# A helical minibinder against a Halothiobacillus histidine phosphatase family protein

A phenylalanine on a target helix sits at the centre of this site, ringed by side chains from two binder helices. The target is a histidine phosphatase family protein from Halothiobacillus, and the binder has 87 residues. All structures and outcomes here are computed rather than measured.

Target sequence: MPGQIDLLRHGEPAGGKRYRGDQVDDPLSELGWKQMRNRVAALEASGKANWTQIVSSPLIRCRAFAEALAGERGLPLQVDTNLRERGFGCWEGLSHREVKERFVADYRAYKADPDRGIPTDGEAMDDFFTRVTGALARHAKAQASDGKTLIVAHAVVIRAAAVWALNAPPVATHFVDTEYACLLRLRWRGEQPTLLELLND

Starting binder: GISFTDAFIRLVRAAQGVRLRGRADRLLRRLVRRQAAGDPDDGEEIARAYLRAVDRIVARARELGVDPEPTEEELATLDAIERQLDQ

Computed backbone of the complex, before any changes:
Amino acid sequence: MPGQIDLLRHGEPAGGKRYRGDQVDDPLSELGWKQMRNRVAALEASGKANWTQIVSSPLIRCRAFAEALAGERGLPLQVDTNLRERGFGCWEGLSHREVKERFVADYRAYKADPDRGIPTDGEAMDDFFTRVTGALARHAKAQASDGKTLIVAHAVVIRAAAVWALNAPPVATHFVDTEYACLLRLRWRGEQPTLLELLND
Amino acid sequence: GISFTDAFIRLVRAAQGVRLRGRADRLLRRLVRRQAAGDPDDGEEIARAYLRAVDRIVARARELGVDPEPTEEELATLDAIERQLDQ
Repeated sequence: MPGQIDLLRHGEPAGGKRYRGDQVDDPLSELGWKQMRNRVAALEASGKANWTQIVSSPLIRCRAFAEALAGERGLPLQVDTNLRERGFGCWEGLSHREVKERFVADYRAYKADPDRGIPTDGEAMDDFFTRVTGALARHAKAQASDGKTLIVAHAVVIRAAAVWALNAPPVATHFVDTEYACLLRLRWRGEQPTLLELLND
Repeated sequence: GISFTDAFIRLVRAAQGVRLRGRADRLLRRLVRRQAAGDPDDGEEIARAYLRAVDRIVARARELGVDPEPTEEELATLDAIERQLDQ
């Protein structure tokens, strides 16, 4: 049977709207916990939460929820550093306004193409895609043939997974909205996933 | 109406089925660049119009049971929509 991988975006983090990347380790806000609980409850109510294991980004906004859910559901949990958010280097910790004001040229280049305008110490899109798609493939291969893995991760990770499943160019990540607690569902039949659904609110 | 994300996903899938994926990929790249340049906020409308045109081609291919090439009229419709990005 083809395997299934679900990717759940973390809920709203504490500390307001800003670039966090892979170094700013803000926890979930009270609302963020509620968002993620509501998503899981809805999936359970519809019979779509039959996960056999949980994998999480190392960042606390993902890991805290993953640990709680794994404990509550009696599921094994792994932490995979390759599922951390895209590194945004010197933008990390800054609001979107601060980035627009301080890094105008890089910001505009990034908005036109995510492989351009890479901030100092930021992560190139090729490197990011390689580590994310590699991690997804490894988890899909390692799970049992009827396995269903829940991955708790981040906006850009989910966008990359979606465009990979669609065999779309990386610039298409700008067209995939990933609301807090959105869920991307993939089916695995060999080496490349098929996108089954993307649940946004 | 469907969200822009939903329109994007449906367009990519539909275009693959009728061998228009290369055109769809080029359209998407142009839409991103247009939005980044601060051009009119009509990208969703353009993407939806393109999806409707591709959906009509898919419907015809389904009726025929094969992968027919788009007609001259169908291609002209796609060209007209793509040209809106030059505005």

The central phenylalanine is target F175, initially contacted by binder F4, T5 and F8 on helix 1 and L28, L31 and V32 on helix 2. Each step edits the parent, meaning the best design so far, and is compared with it. Edits carry forward only when a variant becomes the parent.

## The ring around target F175

Step 1 is F8L, on helix 1. Its predicted consequence is greatly weakened binding. In the parent, binder F8 lies against target L166, A172, F175 and V176, whereas the variant cannot be placed reliably. Leucine is also hydrophobic, so its shape may fit this patch poorly in this parent.

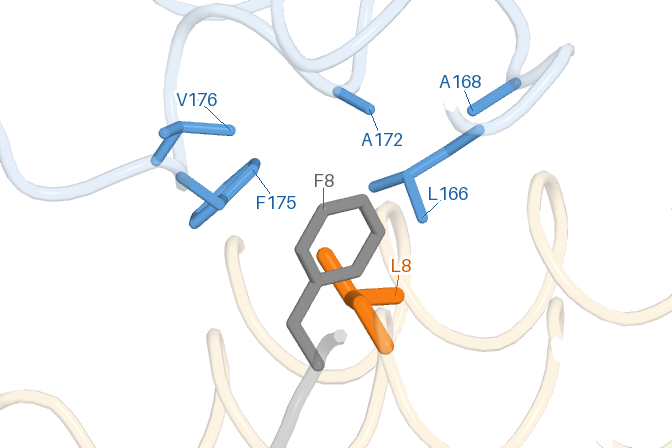
F8L, with the old side chain in gray, the new one in orange, and target residues including L166, A172, F175 and V176 in blue. Only one of the repeated predictions is pictured each time, with dashes for its possible hydrogen bonds; the text goes by what most predictions agree on, which may be fewer bonds.

Step 2 pairs L31N/A36S on helix 2. If these edits are engineered into the binder, the target is expected to find it a far looser partner. Binder L31 rests on target F175, and binder A36 on target K111 and A112. Both replacements bring polar groups that may be costly to bury, but the variant has no dependable bound model and neither edit is isolated.

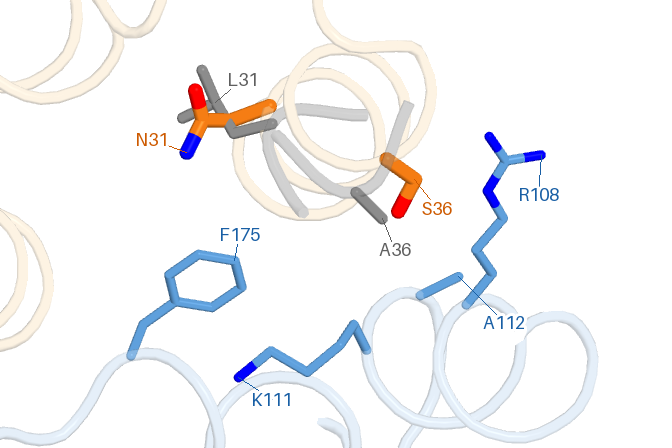
L31N/A36S beside target R108, K111, A112 and F175.

In step 3 the binder is edited by A36W, and it is predicted to bind less strongly. The alanine methyl fits close to target K111 and A112, and a bulky indole probably lacks room there. The tryptophan's own contacts remain uncertain.

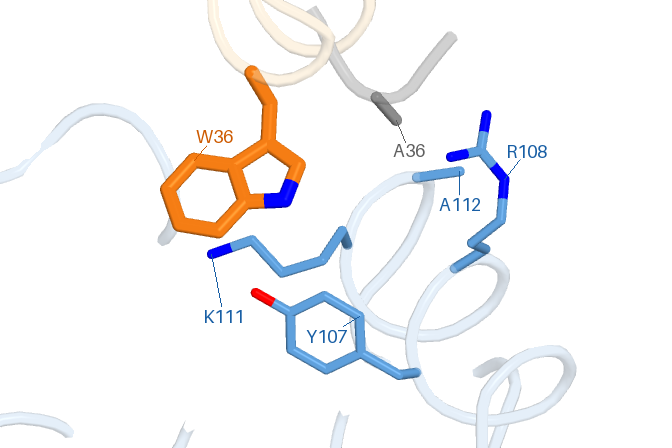
A36W laid onto the parent's pose, with target Y107, R108, K111 and A112.

## Target L166 and the binder's periphery

Step 4 is V12S, on helix 1, and the computed consequence is weakened binding. Binder V12 makes a nonpolar contact with target L166. The variant's placement is unresolved, but a small polar serine is plausibly a poorer neighbour for leucine.

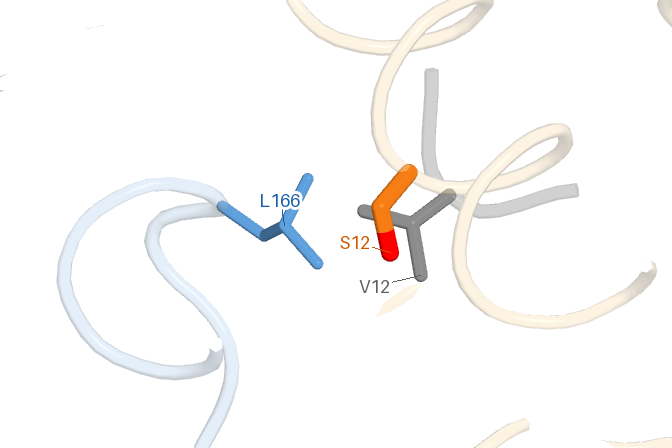
V12S next to target L166.

Step 5 engineers L27F into helix 2, and the target is expected to find the binder an essentially unchanged partner. Neither side chain keeps a lasting contact with the target, which may explain the tolerance. Elsewhere, binder Q16 gains a hydrogen bond to the backbone of target L166, without evident benefit. The parent stays.

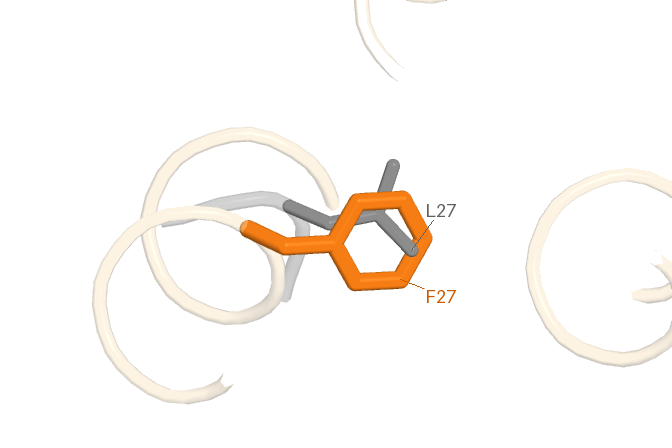
L27F, with no target residue near enough to draw.

## Target K111, A112 and the stretch from N167 to D177

If the binder is edited by T5F/V32Y, as in step 6, it is predicted to bind much less strongly. Binder T5 hydrogen-bonds to target D177 and to the backbone of F175 and D177, while touching V176. Binder V32 sits among target A112, V171, H174 and F175. No convincing complex emerges for the variant. Losing the threonine hydroxyl, crowding position 32 with a ring, or both could be responsible.

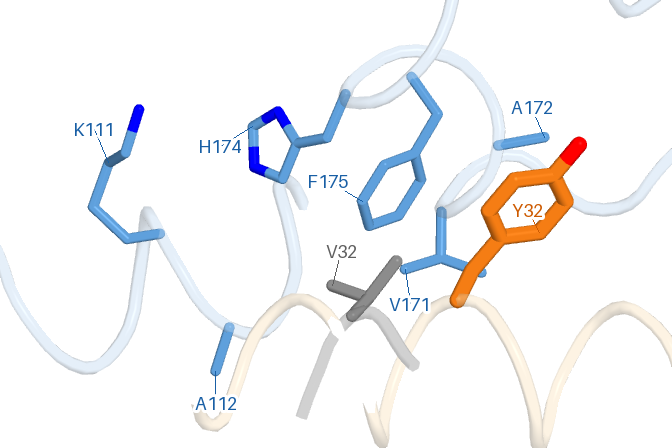
V32Y among target K111, A112, V171, H174 and F175.

Step 7 is R29N, on helix 2. The modelled consequence is weakened binding. Binder R29 lies along target P169 and V171, probably using the hydrocarbon part of its long side chain. Asparagine may be too short and polar to do likewise, though its contacts cannot be assigned.

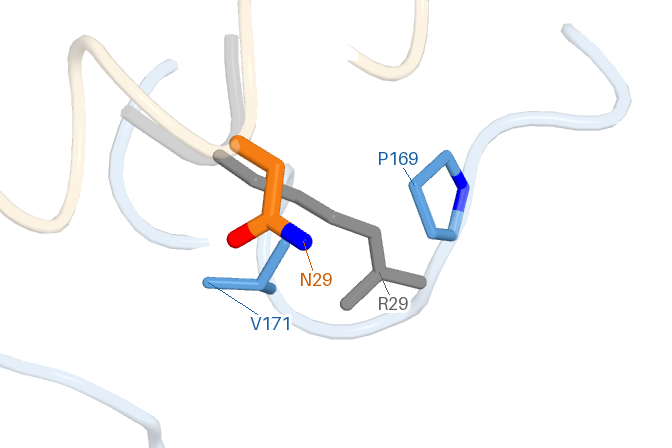
R29N beside target P169 and V171.

With Q16Y/V32S engineered into the binder in step 8, the target is expected to find it a tighter partner. On helix 1, Q16 has no persistent contact, while Y16 lies against target N167 and A168. On helix 2, S32 gives up valine's contacts with target V171 and H174, keeps A112 and F175, and hydrogen-bonds to the backbone of K111 and A112. A small hydroxyl side chain seems well suited to the end of this target helix.

Meanwhile, binder T5 loses its bond to the target F175 backbone, and binder F8 and V12 lose touch with target L166. The new contacts apparently outweigh these losses, although neither edit can be credited alone. This variant becomes the parent.

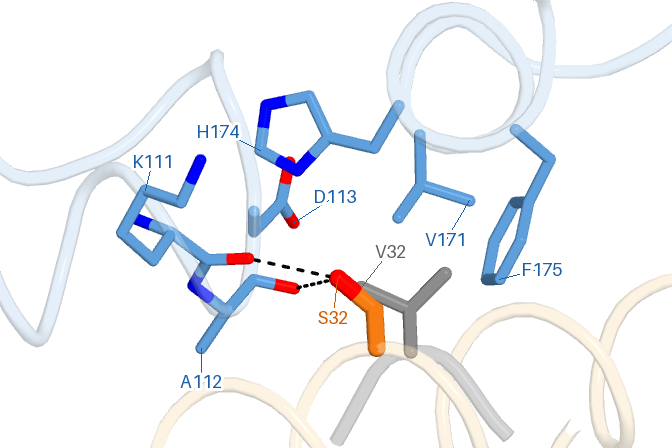
V32S with target K111, A112, D113, V171, H174 and F175.

Step 9 edits the binder by Y16F, and it is predicted to bind far less strongly. Only a hydroxyl is removed from the side chain facing target N167 and A168, yet the binder no longer settles into a clear position. A polar tip may suit this loop, but Y16 shows no hydrogen bond to the target, so the contacts do not explain the size of the loss.

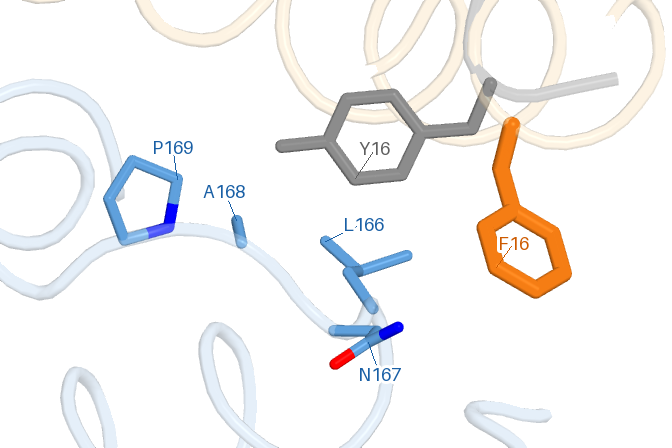
Y16F beside target L166, N167, A168 and P169.

Step 10 is R21N, on helix 2, with sharply weakened binding as the predicted consequence. Binder R21 leans on target N167 and hydrogen-bonds to its backbone. Asparagine can also donate hydrogen bonds but probably cannot span the distance. The variant's model is too uncertain to confirm this.

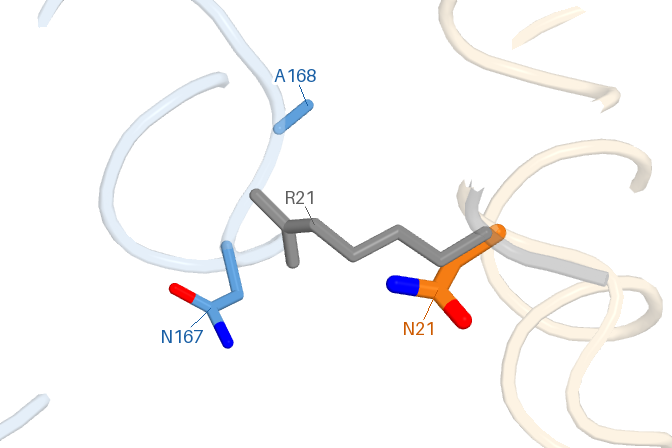
R21N near target N167 and A168.

If F8V/S32R is engineered into the binder, as in step 11, the target is expected to find it a much looser partner. Binder F8 now contacts target A172, F175 and V176, and binder S32 bonds to the backbone of target K111 and A112. Valine may be too short for the first patch, and arginine too large for the second. The variant has no well-defined placement, and the effects cannot be separated.

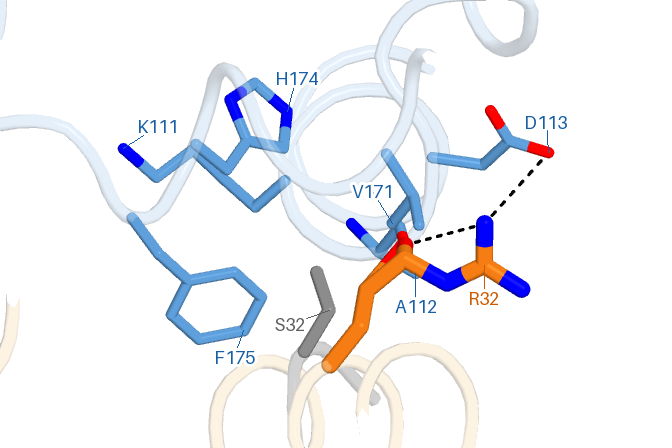
S32R among target K111, A112, D113, H174 and F175.

Edited by D25A in step 12, the binder is predicted to bind much less strongly. Binder D25, on helix 2, touches target P169, and the alanine variant yields no trustworthy interface. That contact hardly explains so large a change. The carboxylate might also help orient binder R21 or R29, each a helical turn away.

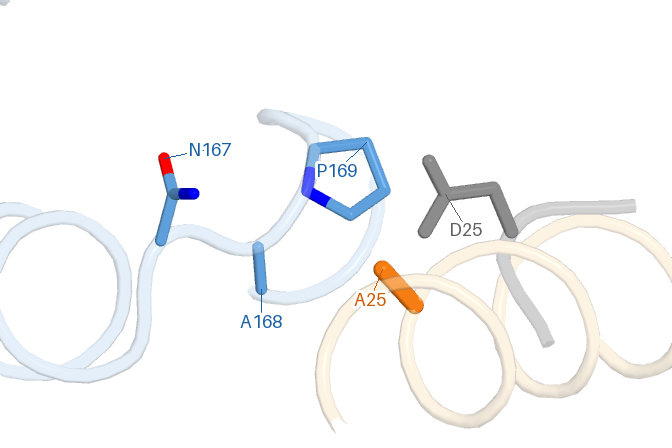
D25A beside target N167, A168 and P169.

Step 13 is Q35R, on helix 2. The computed consequence is strengthened binding. Binder Q35 only grazes target F175, whereas R35 rests against it and hydrogen-bonds to the backbone of target H174. Arginine's length plausibly lets it cover the ring while reaching a backbone carbonyl. Binder T5 also regains its bond to the target F175 backbone. The new parent carries Q16Y/V32S/Q35R.

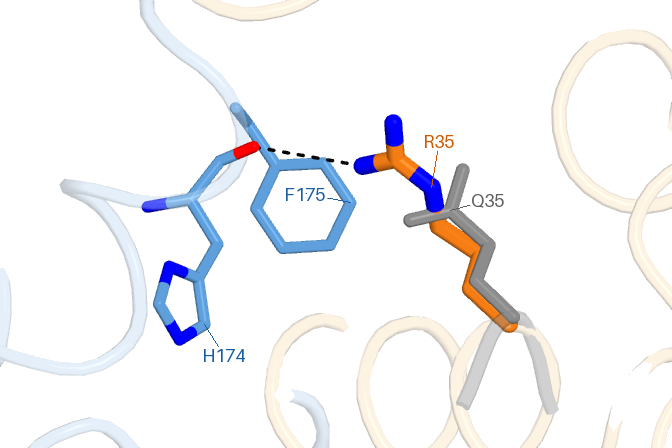
Q35R next to target H174 and F175.

## The surface between target L166 and F175

Step 14 engineers I9V into helix 1, and the target is expected to find the binder a far looser partner. Both side chains touch target L166, and binder T5 even adds a packing contact with target D177. The contacts therefore do not account for the result, though isoleucine's extra carbon may give a closer fit.

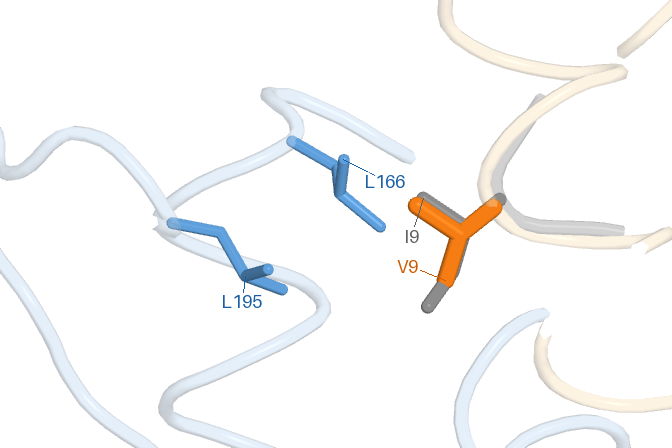
I9V with target L166 and L195.

If the binder is edited by F4M/R21L, as in step 15, it is predicted to bind far less strongly. Binder F4 meets target F175 ring to ring, and binder R21 bonds to the backbone of target N167. Methionine lacks the ring, and a leucine side chain cannot make the bond. Either loss could matter, and how this variant would sit is unclear.

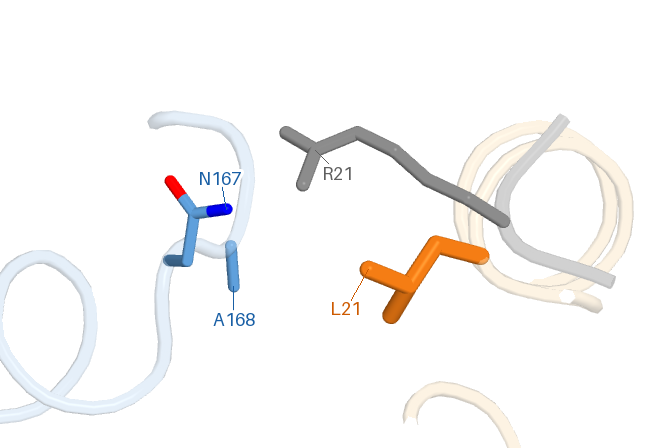
R21L near target N167 and A168.

Step 16 is F8I, and its predicted consequence is strengthened binding. Binder F8 touches target A172, F175 and V176, while I8 touches only F175, so added contact is not the explanation. Isoleucine's shape may let the surrounding side chains settle better. Leucine and valine appear here in different parents, valine with a second edit, so the surroundings may matter as much as the shape. F8I is kept.

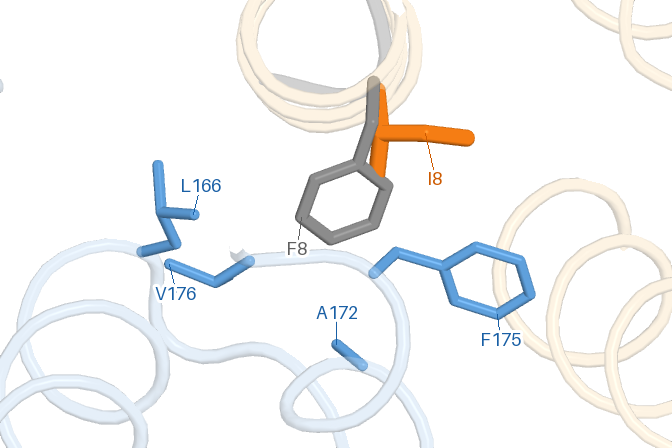
F8I among target L166, A172, F175 and V176.

## The whole interface

The best design carries F8I/Q16Y/V32S/Q35R. It ranks far above the start in predicted binding, and its interface is modelled with confidence.

Final binder: GISFTDAIIRLVRAAYGVRLRGRADRLLRRLSRRRAAGDPDDGEEIARAYLRAVDRIVARARELGVDPEPTEEELATLDAIERQLDQ

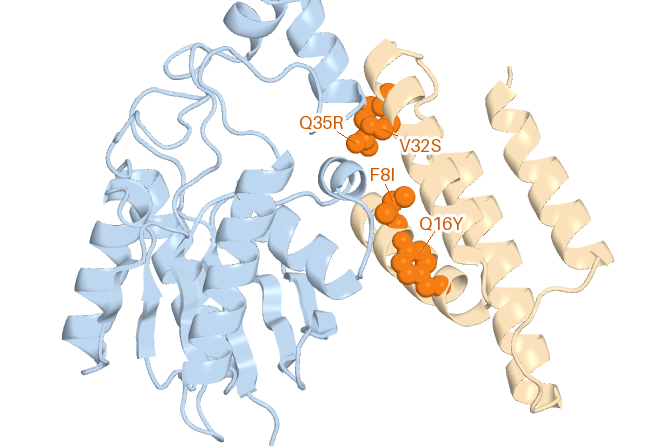
The final complex, with the target in pale blue, the binder in pale orange, and side chains that differ from the start as orange spheres.

The predictions favor a binder that surrounds target F175 with nonpolar surface, supplied by F4, I8, L28, L31 and the long side chain of R35. Isoleucine is preferred to phenylalanine at binder position 8 in the final setting, and to valine at position 9, against target L166.

Around that core, they favor polar side chains of the right length to reach the target's backbone: binder T5 to target F175 and D177, R21 to N167, S32 to K111 and A112, and R35 to H174. Support for T5 and S32 comes only from paired edits, and the similar bond from binder R13 to target L195 is untested. Binder Y16 and D25 are favored along the target loop at A168 and P169, as is a small alanine at binder position 36.

The predictions argue against removing the hydroxyl of binder Y16, shortening I9, R21, D25 or R29, putting serine at position 12, or putting tryptophan at 36. With less certainty, since the edits come in pairs, they also disfavor a polar residue at binder position 31 and bulky side chains at 5 and 32.